Interface edits in a minibinder designed against a sulfurtransferase

The target was a sulfurtransferase from Gammaproteobacteria.

Target sequence: MAVSASVQLPDGRSLALDEHGYLTDWTAWDGAVAEALARVDGMELTEAHWQVIELLRDYYRQYEIAPPMRALVGALKRRRPDLASSRVLYRLFPEGPARQASRYAGLPIPVSCI

Starting binder sequence: NIDPENGRIETPDFSVELIDILDEDGEKTWIFFVKDKNGKKYIIDYILNEKGELKGVEANAPLSKKAADELIELMRLIVKALQ

Modelled complex:
């Protein structure tokens, strides 16, 4: 039986993660959660990262889905056209923008099969 | 209700709604929000080349071949109505 994982925050909170490292309750998310998850990957979140993360949370609030890449690019074009390309997004999130940014955004793992 | 001129089609199996169009150097991606009869939700990229021919389809989750074929036809109808 797998033990439930958690992320420990500097403020003393401990929040549950699923077996893939995703926050189980997206409503418990705040910026400290994102920073803690990024720190596990050795990443510091810049202003550009935060713009993508916040857009993903807005998108999830509206559609309850983490978008595929072109949909993410389309949504970004209206707010930050300088970030709105796959090249820039992979530079910001080298392990895959949809998966990596969704994890930092505290959103569920995309439902696609492995 | 079938109303492709408003970017929407509803069938017993699917609700399909156009939510965005991304234009990259003449290559248009038409982006749809789809809900199936079980309430499962998809974002689907319907990708046209510069000549307006279907280049491919991308979704946030896997679709059976039957569902994909049906959805491609519905998205094609919306695109045709709005061109």

All structures and binding changes were computed predictions, not measurements.

1. Editing binder Asp20 to Gln and Glu58 to Asp was expected to reduce affinity greatly relative to the starting design, which remained the incumbent. Asp20, on strand 2, had formed a salt bridge with target Arg78, and Glu58, on strand 5, another with target Arg70. Glutamine removed one charge and aspartate shortened the reach of the other, but the mutant could not be placed reliably, and their effects were not separable.

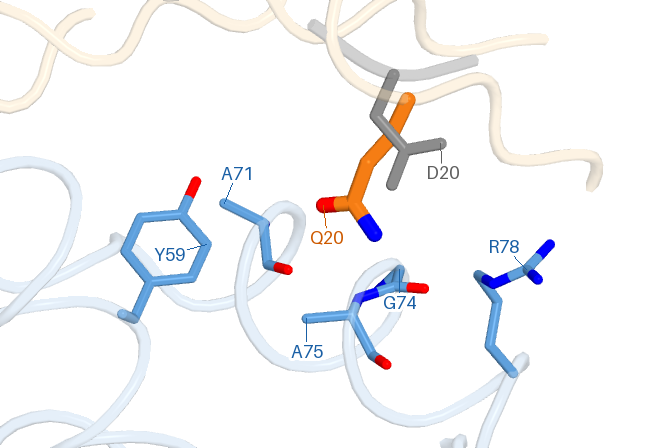
Asp20 to Gln, with the old side chain in gray, the new one in orange and target residues, including Gly74 and Arg78, in blue. Dashes in these pictures mark polar contacts in a single prediction; the text counts only contacts that most of the models share.

2. With Asp20 to Phe and Phe33 to His, predicted affinity fell sharply. Phe33, on strand 3, had rested against target Tyr63 and Ile65. No dependable binding mode emerged, plausibly because histidine offered that patch a smaller, more polar ring while target Arg78 lost its acidic partner.

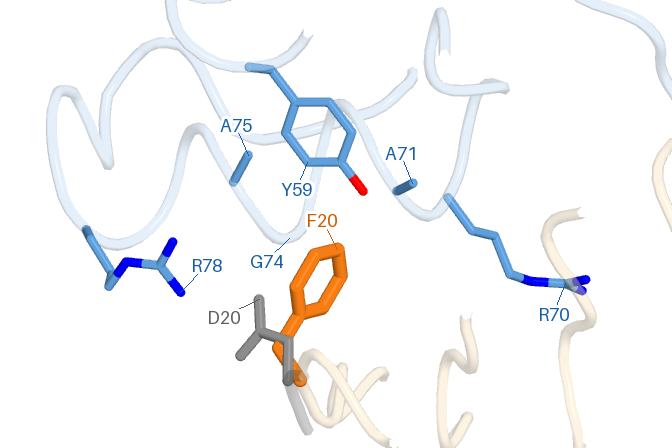
Asp20 to Phe, shown with target Ala71, Gly74, Ala75 and Arg78.

3. Ile19 to Gln and Leu22 to Gln, both on strand 2, were predicted to destabilize the complex severely. In the incumbent, Ile19 lay against target Tyr63, and Leu22 against target Arg70, Val73 and Lys77 along one helix face. Polar amides probably suited the ring and aliphatic stems there poorly, although the mutant's position was too uncertain to show this.

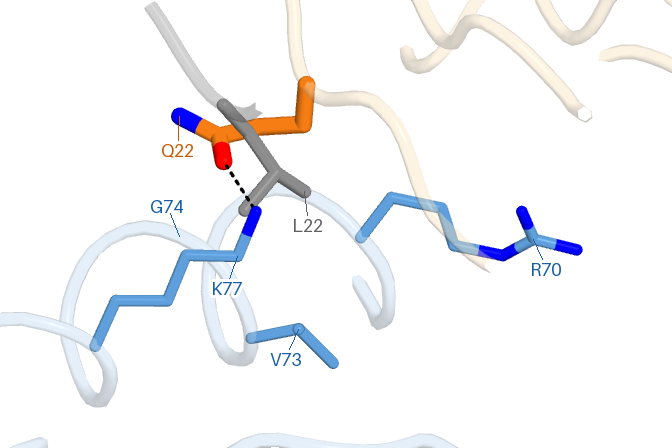
Leu22 to Gln beside target Arg70, Val73 and Lys77.

4. The pairing of Ile19 to Phe with Ile47 to Tyr was expected to hurt considerably. Ile19 had touched target Tyr63, and Ile47, on strand 4, target Arg70. Rigid aromatic rings may have been too bulky at either site, but no trustworthy arrangement was obtained.

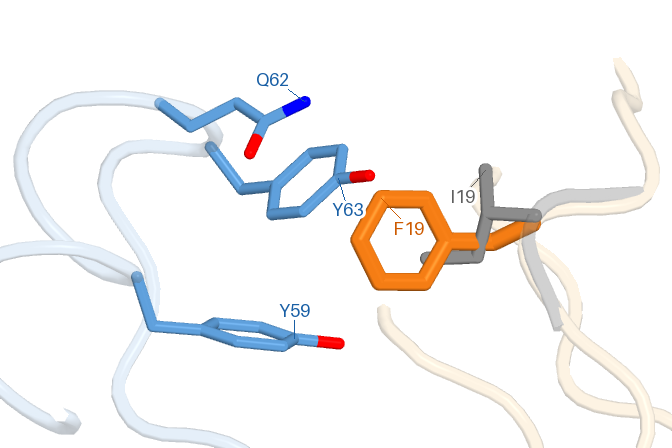
Ile19 to Phe, overlaid on the incumbent's pose, with target Tyr59, Gln62 and Tyr63.

5. Leu22 to Gln, this time with Ile31 to Tyr, caused a large fall in predicted affinity. Ile31, on strand 3, had sat against the small target Ala71, where a phenol ring may have lacked room. Glutamine again replaced a nonpolar contact with the target helix, and the binder's orientation was left unresolved.

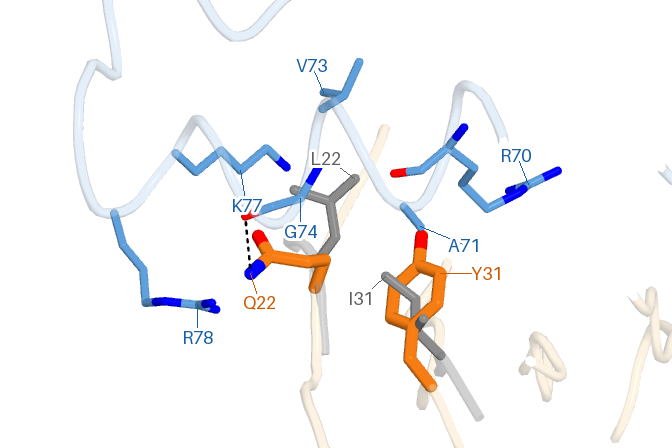
Leu22 to Gln and Ile31 to Tyr, with target Arg70, Ala71, Val73 and Lys77.

6. A mutant carrying Glu24 to Met and Pro62 to Phe was expected to reduce affinity. Glu24, on strand 2, had only grazed target Arg70 and Val73, as loop residue Pro62 had target Val111 and Cys113. Such marginal contacts did not explain the result, and the mutant had no well-defined placement. Lost charge attraction or loop rigidity may have contributed.

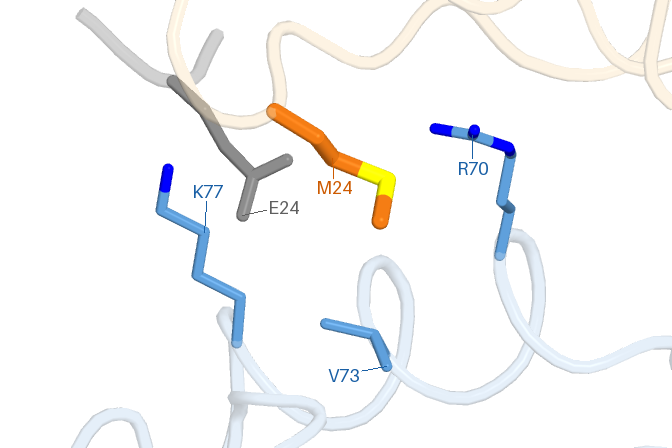
Glu24 to Met near target Arg70, Val73 and Lys77.

7. Lys41 to Pro and Glu58 to Phe were predicted to stabilize the complex, and this mutant became the incumbent. On strand 4, Pro41 gave up lysine's salt bridge with target Glu64 but fitted against both Glu64 and Ile65. Phe58 lost the bridge to target Arg70 and found no lasting partner, so neither bridge appeared essential. Elsewhere, binder Thr29 gained a hydrogen bond to target Arg70, binder Asn60 gained one to the backbone of target Ala66, and binder Asp45 met target Pro68. The sheet may have settled more closely, though neither edit could be credited alone.

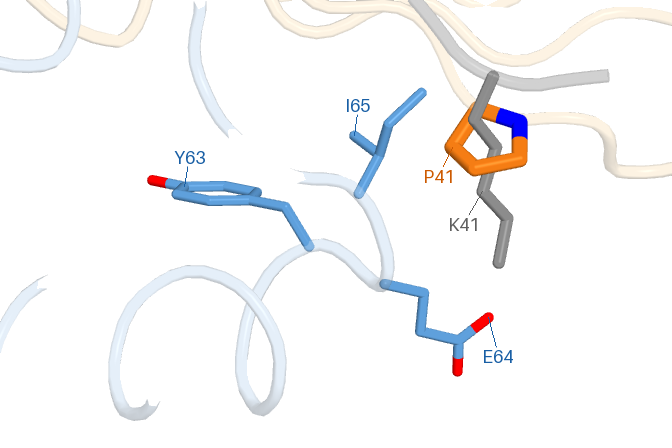
Lys41 to Pro alongside target Tyr63, Glu64 and Ile65.

8. Leu22 to Ala combined with Phe33 to Gln was expected to hurt badly. Alanine was probably too short to span target Arg70, Val73 and Lys77 as leucine had, and glutamine removed the ring that had met target Tyr63. With both nonpolar contacts altered, the prediction settled on no clear complex.

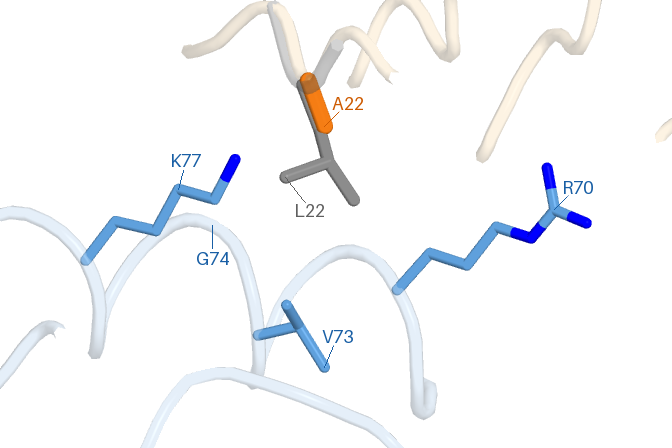
Leu22 to Ala, superimposed on the incumbent's pose, with target Arg70, Val73 and Lys77.

9. After Asp45 to Asn and Asn60 to Leu, predicted affinity fell. Asp45, on strand 4, had leaned on target Pro68, whereas Asn45 merely brushed target Pro68, Arg70 and Ala71. Leu60, on strand 5, kept target Pro68 and reached Val111, but gave up Ile65 and the hydrogen bond to Ala66. Binder Ile43 also left target Tyr63. Removing an acid near target Arg70 was one possible cause.

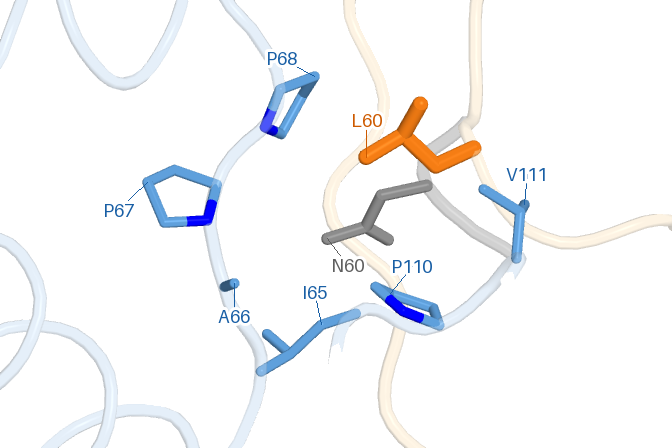
Asn60 to Leu among target Ile65, Ala66, Pro68 and Val111.

10. Thr29 to Val and Pro41 to Ser were predicted to destabilize the complex strongly. Val29, on strand 3, still touched target Arg70 but had no hydroxyl to bond with it, and Ser41 kept target Ile65 but not Glu64. The binder shifted: its Glu24 and Asp45 replaced its Glu27 in salt bridges with target Arg70, and its Leu22 withdrew from target Val73 and Lys77. The new ion pairs apparently did not make up for the lost packing.

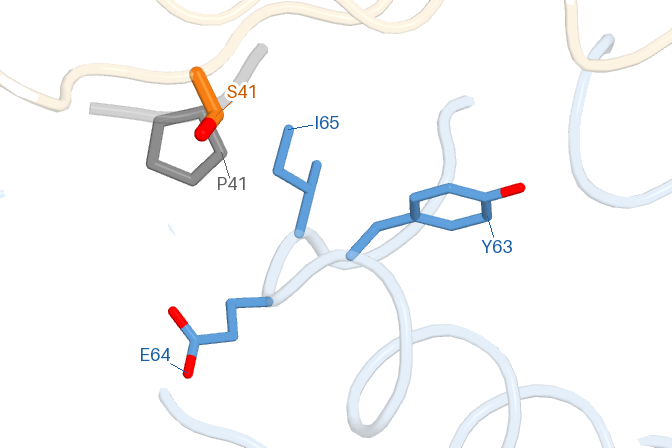
Pro41 to Ser, shown with target Tyr63, Glu64 and Ile65.

11. Ile43 to Leu with Ala61 to Arg was expected to reduce affinity markedly. Ile43, on strand 4, had nestled among target Tyr59, Tyr63, Ile65 and Pro68, while loop residue Ala61 had skimmed target Val111. The cluster may have required isoleucine's branching, or a long cation may have been unsuitable beside valine. The modelled complex was too doubtful to distinguish these.

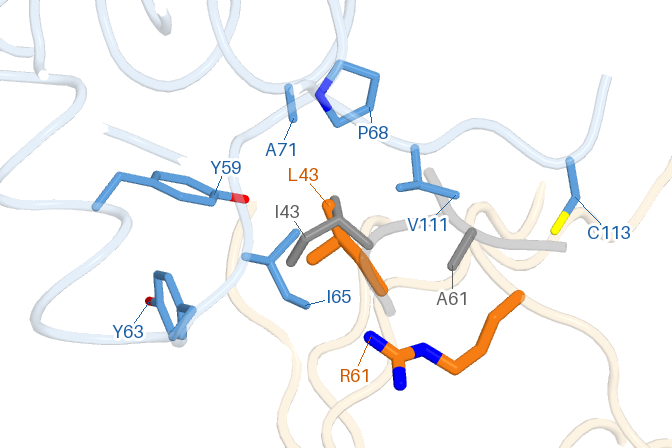
Ile43 to Leu and Ala61 to Arg, with target Tyr59, Ile65, Pro68 and Val111.

12. Thr29 to Trp and Asp45 to Gly sent predicted affinity steeply down. Thr29 had hydrogen-bonded to target Arg70, and Asp45 had contacted target Pro68. No reliable geometry was found, but an indole could have crowded the arginine, and glycine could have loosened strand 4.

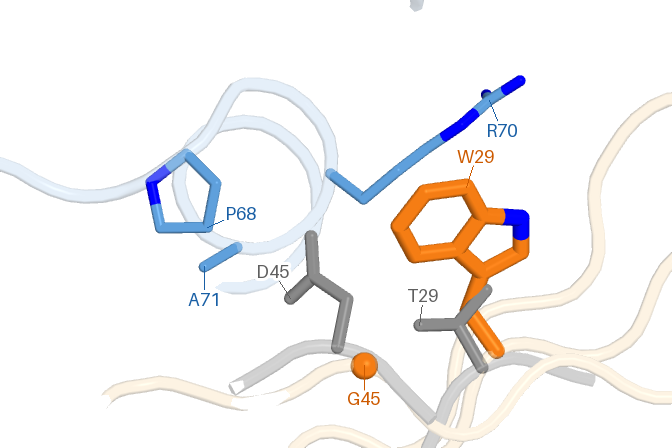
Thr29 to Trp and Asp45 to Gly near target Pro68, Arg70 and Ala71.

13. Thr29 to Gln and Ile31 to Trp were together expected to hurt substantially. These compact, β-branched residues had faced target Arg70 and Ala71, respectively. The mutant's placement was ambiguous, perhaps because larger side chains did not fit between the binder's sheet and the target helix.

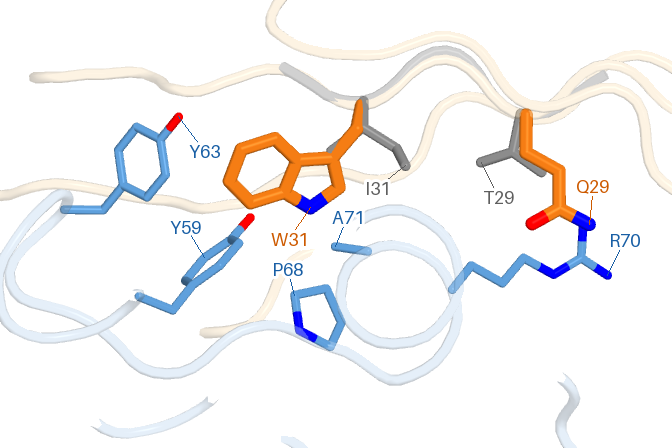
Ile31 to Trp and Thr29 to Gln, overlaid on the incumbent's pose, with target Pro68, Arg70 and Ala71.

14. Leu22 to Ile and Ala61 to Met were predicted to destabilize the complex. Ile22 retained target Arg70 but no longer reached Val73 or Lys77, whereas Met61 turned a glancing contact into packing against target Ile65 and Val111. Leucine's shape, beyond its hydrophobicity, therefore seemed to matter, although a cost from methionine was not excluded.

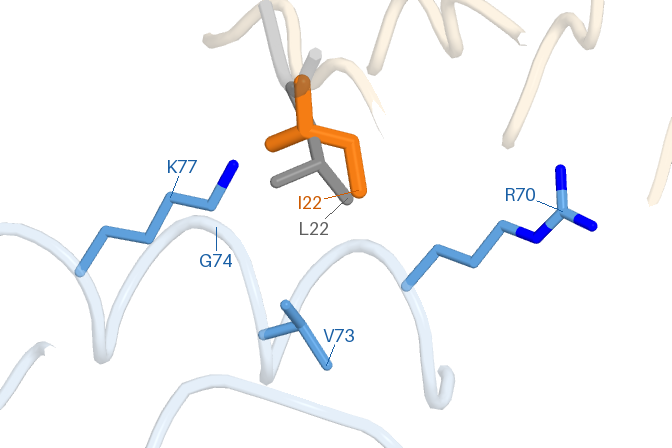
Leu22 to Ile beside target Arg70, Val73 and Lys77.

15. For Leu22 to Trp with Ile43 to Tyr, the fall in predicted affinity was large. Leu22 had fitted along the target helix bearing Val73, and Ile43 into the target cluster around Ile65. Large aromatics probably overfilled one or both sites, and no convincing complex resulted.

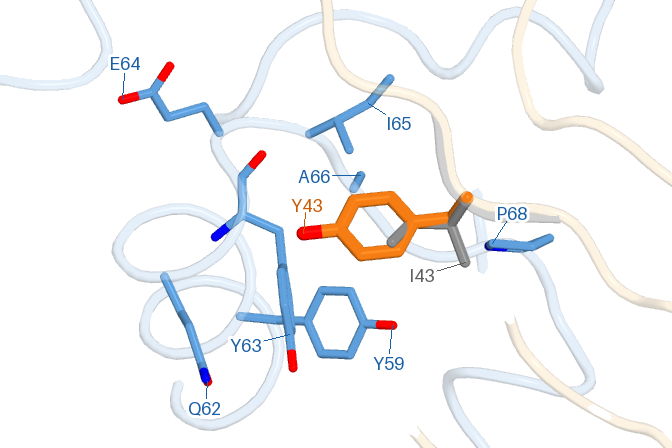
Ile43 to Tyr, superimposed on the incumbent's pose, with target Tyr59, Tyr63, Ile65 and Pro68.

16. Glu17 to Arg and Asn60 to Tyr were expected to enhance affinity, and both were carried forward. Glu17, on strand 2, had made no consistent contact, while Arg17 lightly touched target Tyr63. Tyr60 gave up target Ile65 and the bond to Ala66 but stayed against Pro68, a common partner for aromatic rings. Binder Asp20 gained target Gly74, and binder Asp45 moved from target Pro68 to Arg70. Binder Glu24 replaced Glu27 in bridging that arginine, and binder Ile43 left target Tyr63. These scattered changes singled out neither edit.

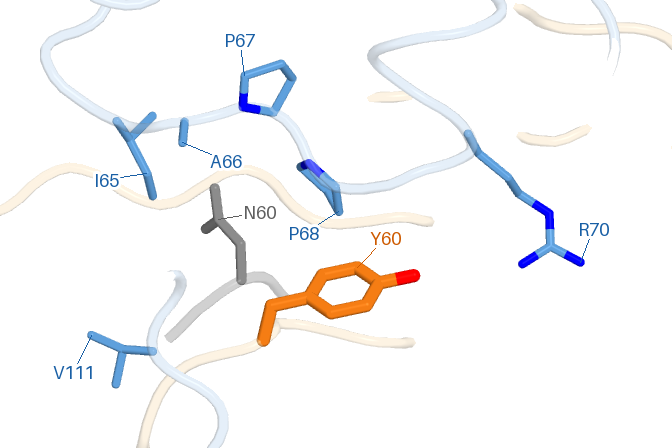
Asn60 to Tyr among target Ile65, Ala66, Pro68 and Val111.

17. Reverting Tyr60 to Asn while editing Leu63 to Tyr left predicted affinity essentially unchanged, so the incumbent stood. Asn60 kept target Pro68 and recovered its hydrogen bond to the Ala66 backbone, while binder loop position 63 stayed free of the target. Binder Phe58 and Pro62 gained target Pro68 and Ser112, respectively, and binder Glu24 lost its bridge to target Arg70. Either residue thus seemed workable at position 60, unless Tyr63 masked a difference.

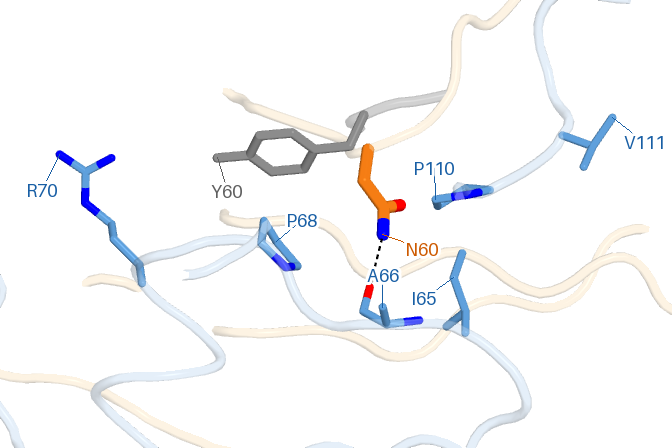
Tyr60 to Asn, shown with target Ala66, Pro68 and Pro110.

18. Glu50 to Lys together with Leu63 to Tyr was expected to hurt. Neither loop position engaged the target consistently before or after, and the only new contact joined binder Tyr60 to target Pro110. The contacts did not account for the decline.

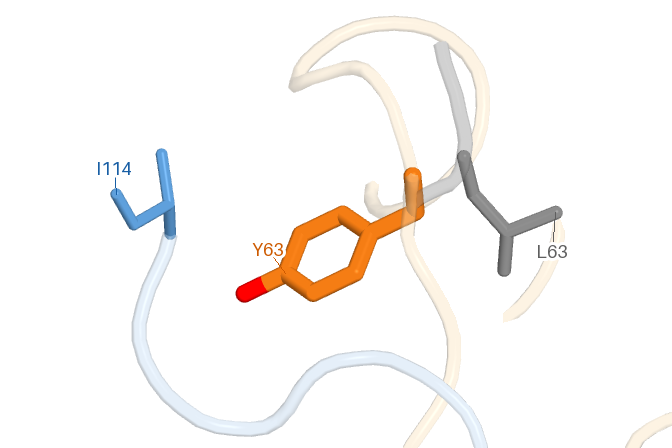
Leu63 to Tyr, shown with target Ile114.

19. With Ile19 to Met and Leu63 to Gly, predicted affinity rose, and the mutant replaced the incumbent. Met19 preserved the contact with target Tyr63, and Gly63, unlike leucine, just reached target Val111. Binder Tyr42 now met target Cys113, while binder Ala59 formed a backbone-to-backbone hydrogen bond with Cys113 and lay against target Ile114. Target Arg70 lost its salt bridge to binder Glu24 and its hydrogen bond to binder Thr29. A small, flexible glycine may have let the target's C-terminal tail approach strand 5, although that edit was not isolated.

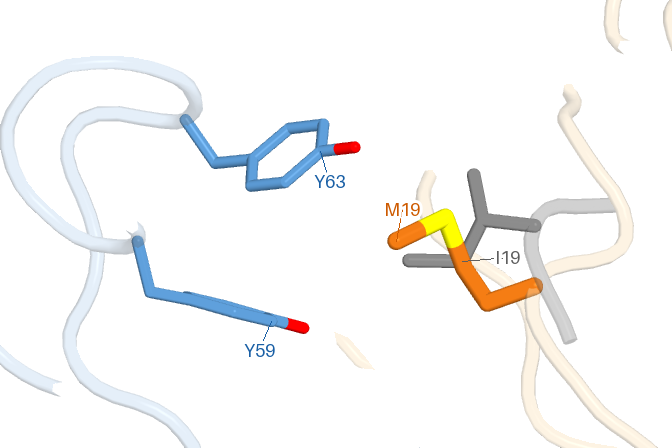
Ile19 to Met beside target Tyr59 and Tyr63.

Mutant 19 was the best design overall, with a confidently modelled interface and a predicted affinity far above that of the start. It carried Glu17 to Arg, Ile19 to Met, Lys41 to Pro, Glu58 to Phe, Asn60 to Tyr and Leu63 to Gly.

Final binder sequence: NIDPENGRIETPDFSVRLMDILDEDGEKTWIFFVKDKNGKPYIIDYILNEKGELKGVFAYAPGSKKAADELIELMRLIVKALQ

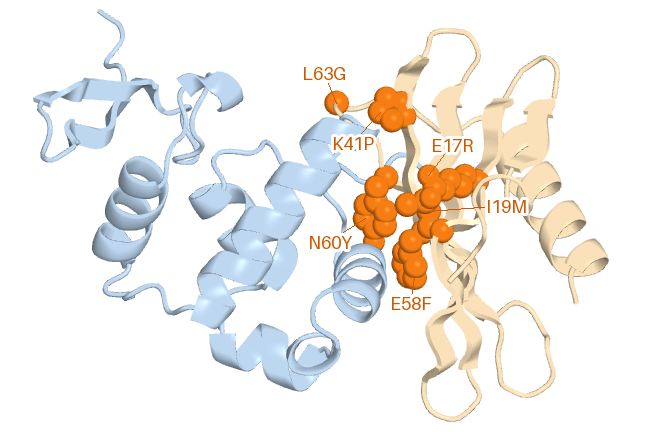
The final complex, with the target in pale blue, the binder in pale orange and side chains that differ from the start as orange spheres.

The predictions favored a binder sheet presenting closely fitted nonpolar side chains, though paired edits left each position's preference an inference. Binder Leu22 spanned target Arg70, Val73 and Lys77, binder Ile31 covered target Arg70 and Ala71, and binder Ile43 sat among target Tyr59, Ile65 and Pro68. Target Tyr63 took an aliphatic residue at binder position 19, the ring of Phe33 and a hydrogen bond from Arg17, while binder Pro41 and Pro62 met target Ile65. Acids were favored at binder positions 20 and 45, opposite target Arg78 and Arg70, with a compact threonine at 29. Salt bridges from binder positions 24, 41 and 58 were dispensable.

The predictions also favored backbone pairing with the target's tail. Binder Ala59 and Ala67 bonded to target Cys113, and binder Ala61 to target Val111, with glycine nearby at 63 and binder Tyr60 against target Pro68 and Pro110. They disfavored designs with polar replacements in the nonpolar patches, bulky aromatics at binder positions 19, 22, 29, 31 or 43, or loss of the acids at 20 and 45. Even exchanges between leucine and isoleucine at 22 and 43 accompanied lower predicted affinity.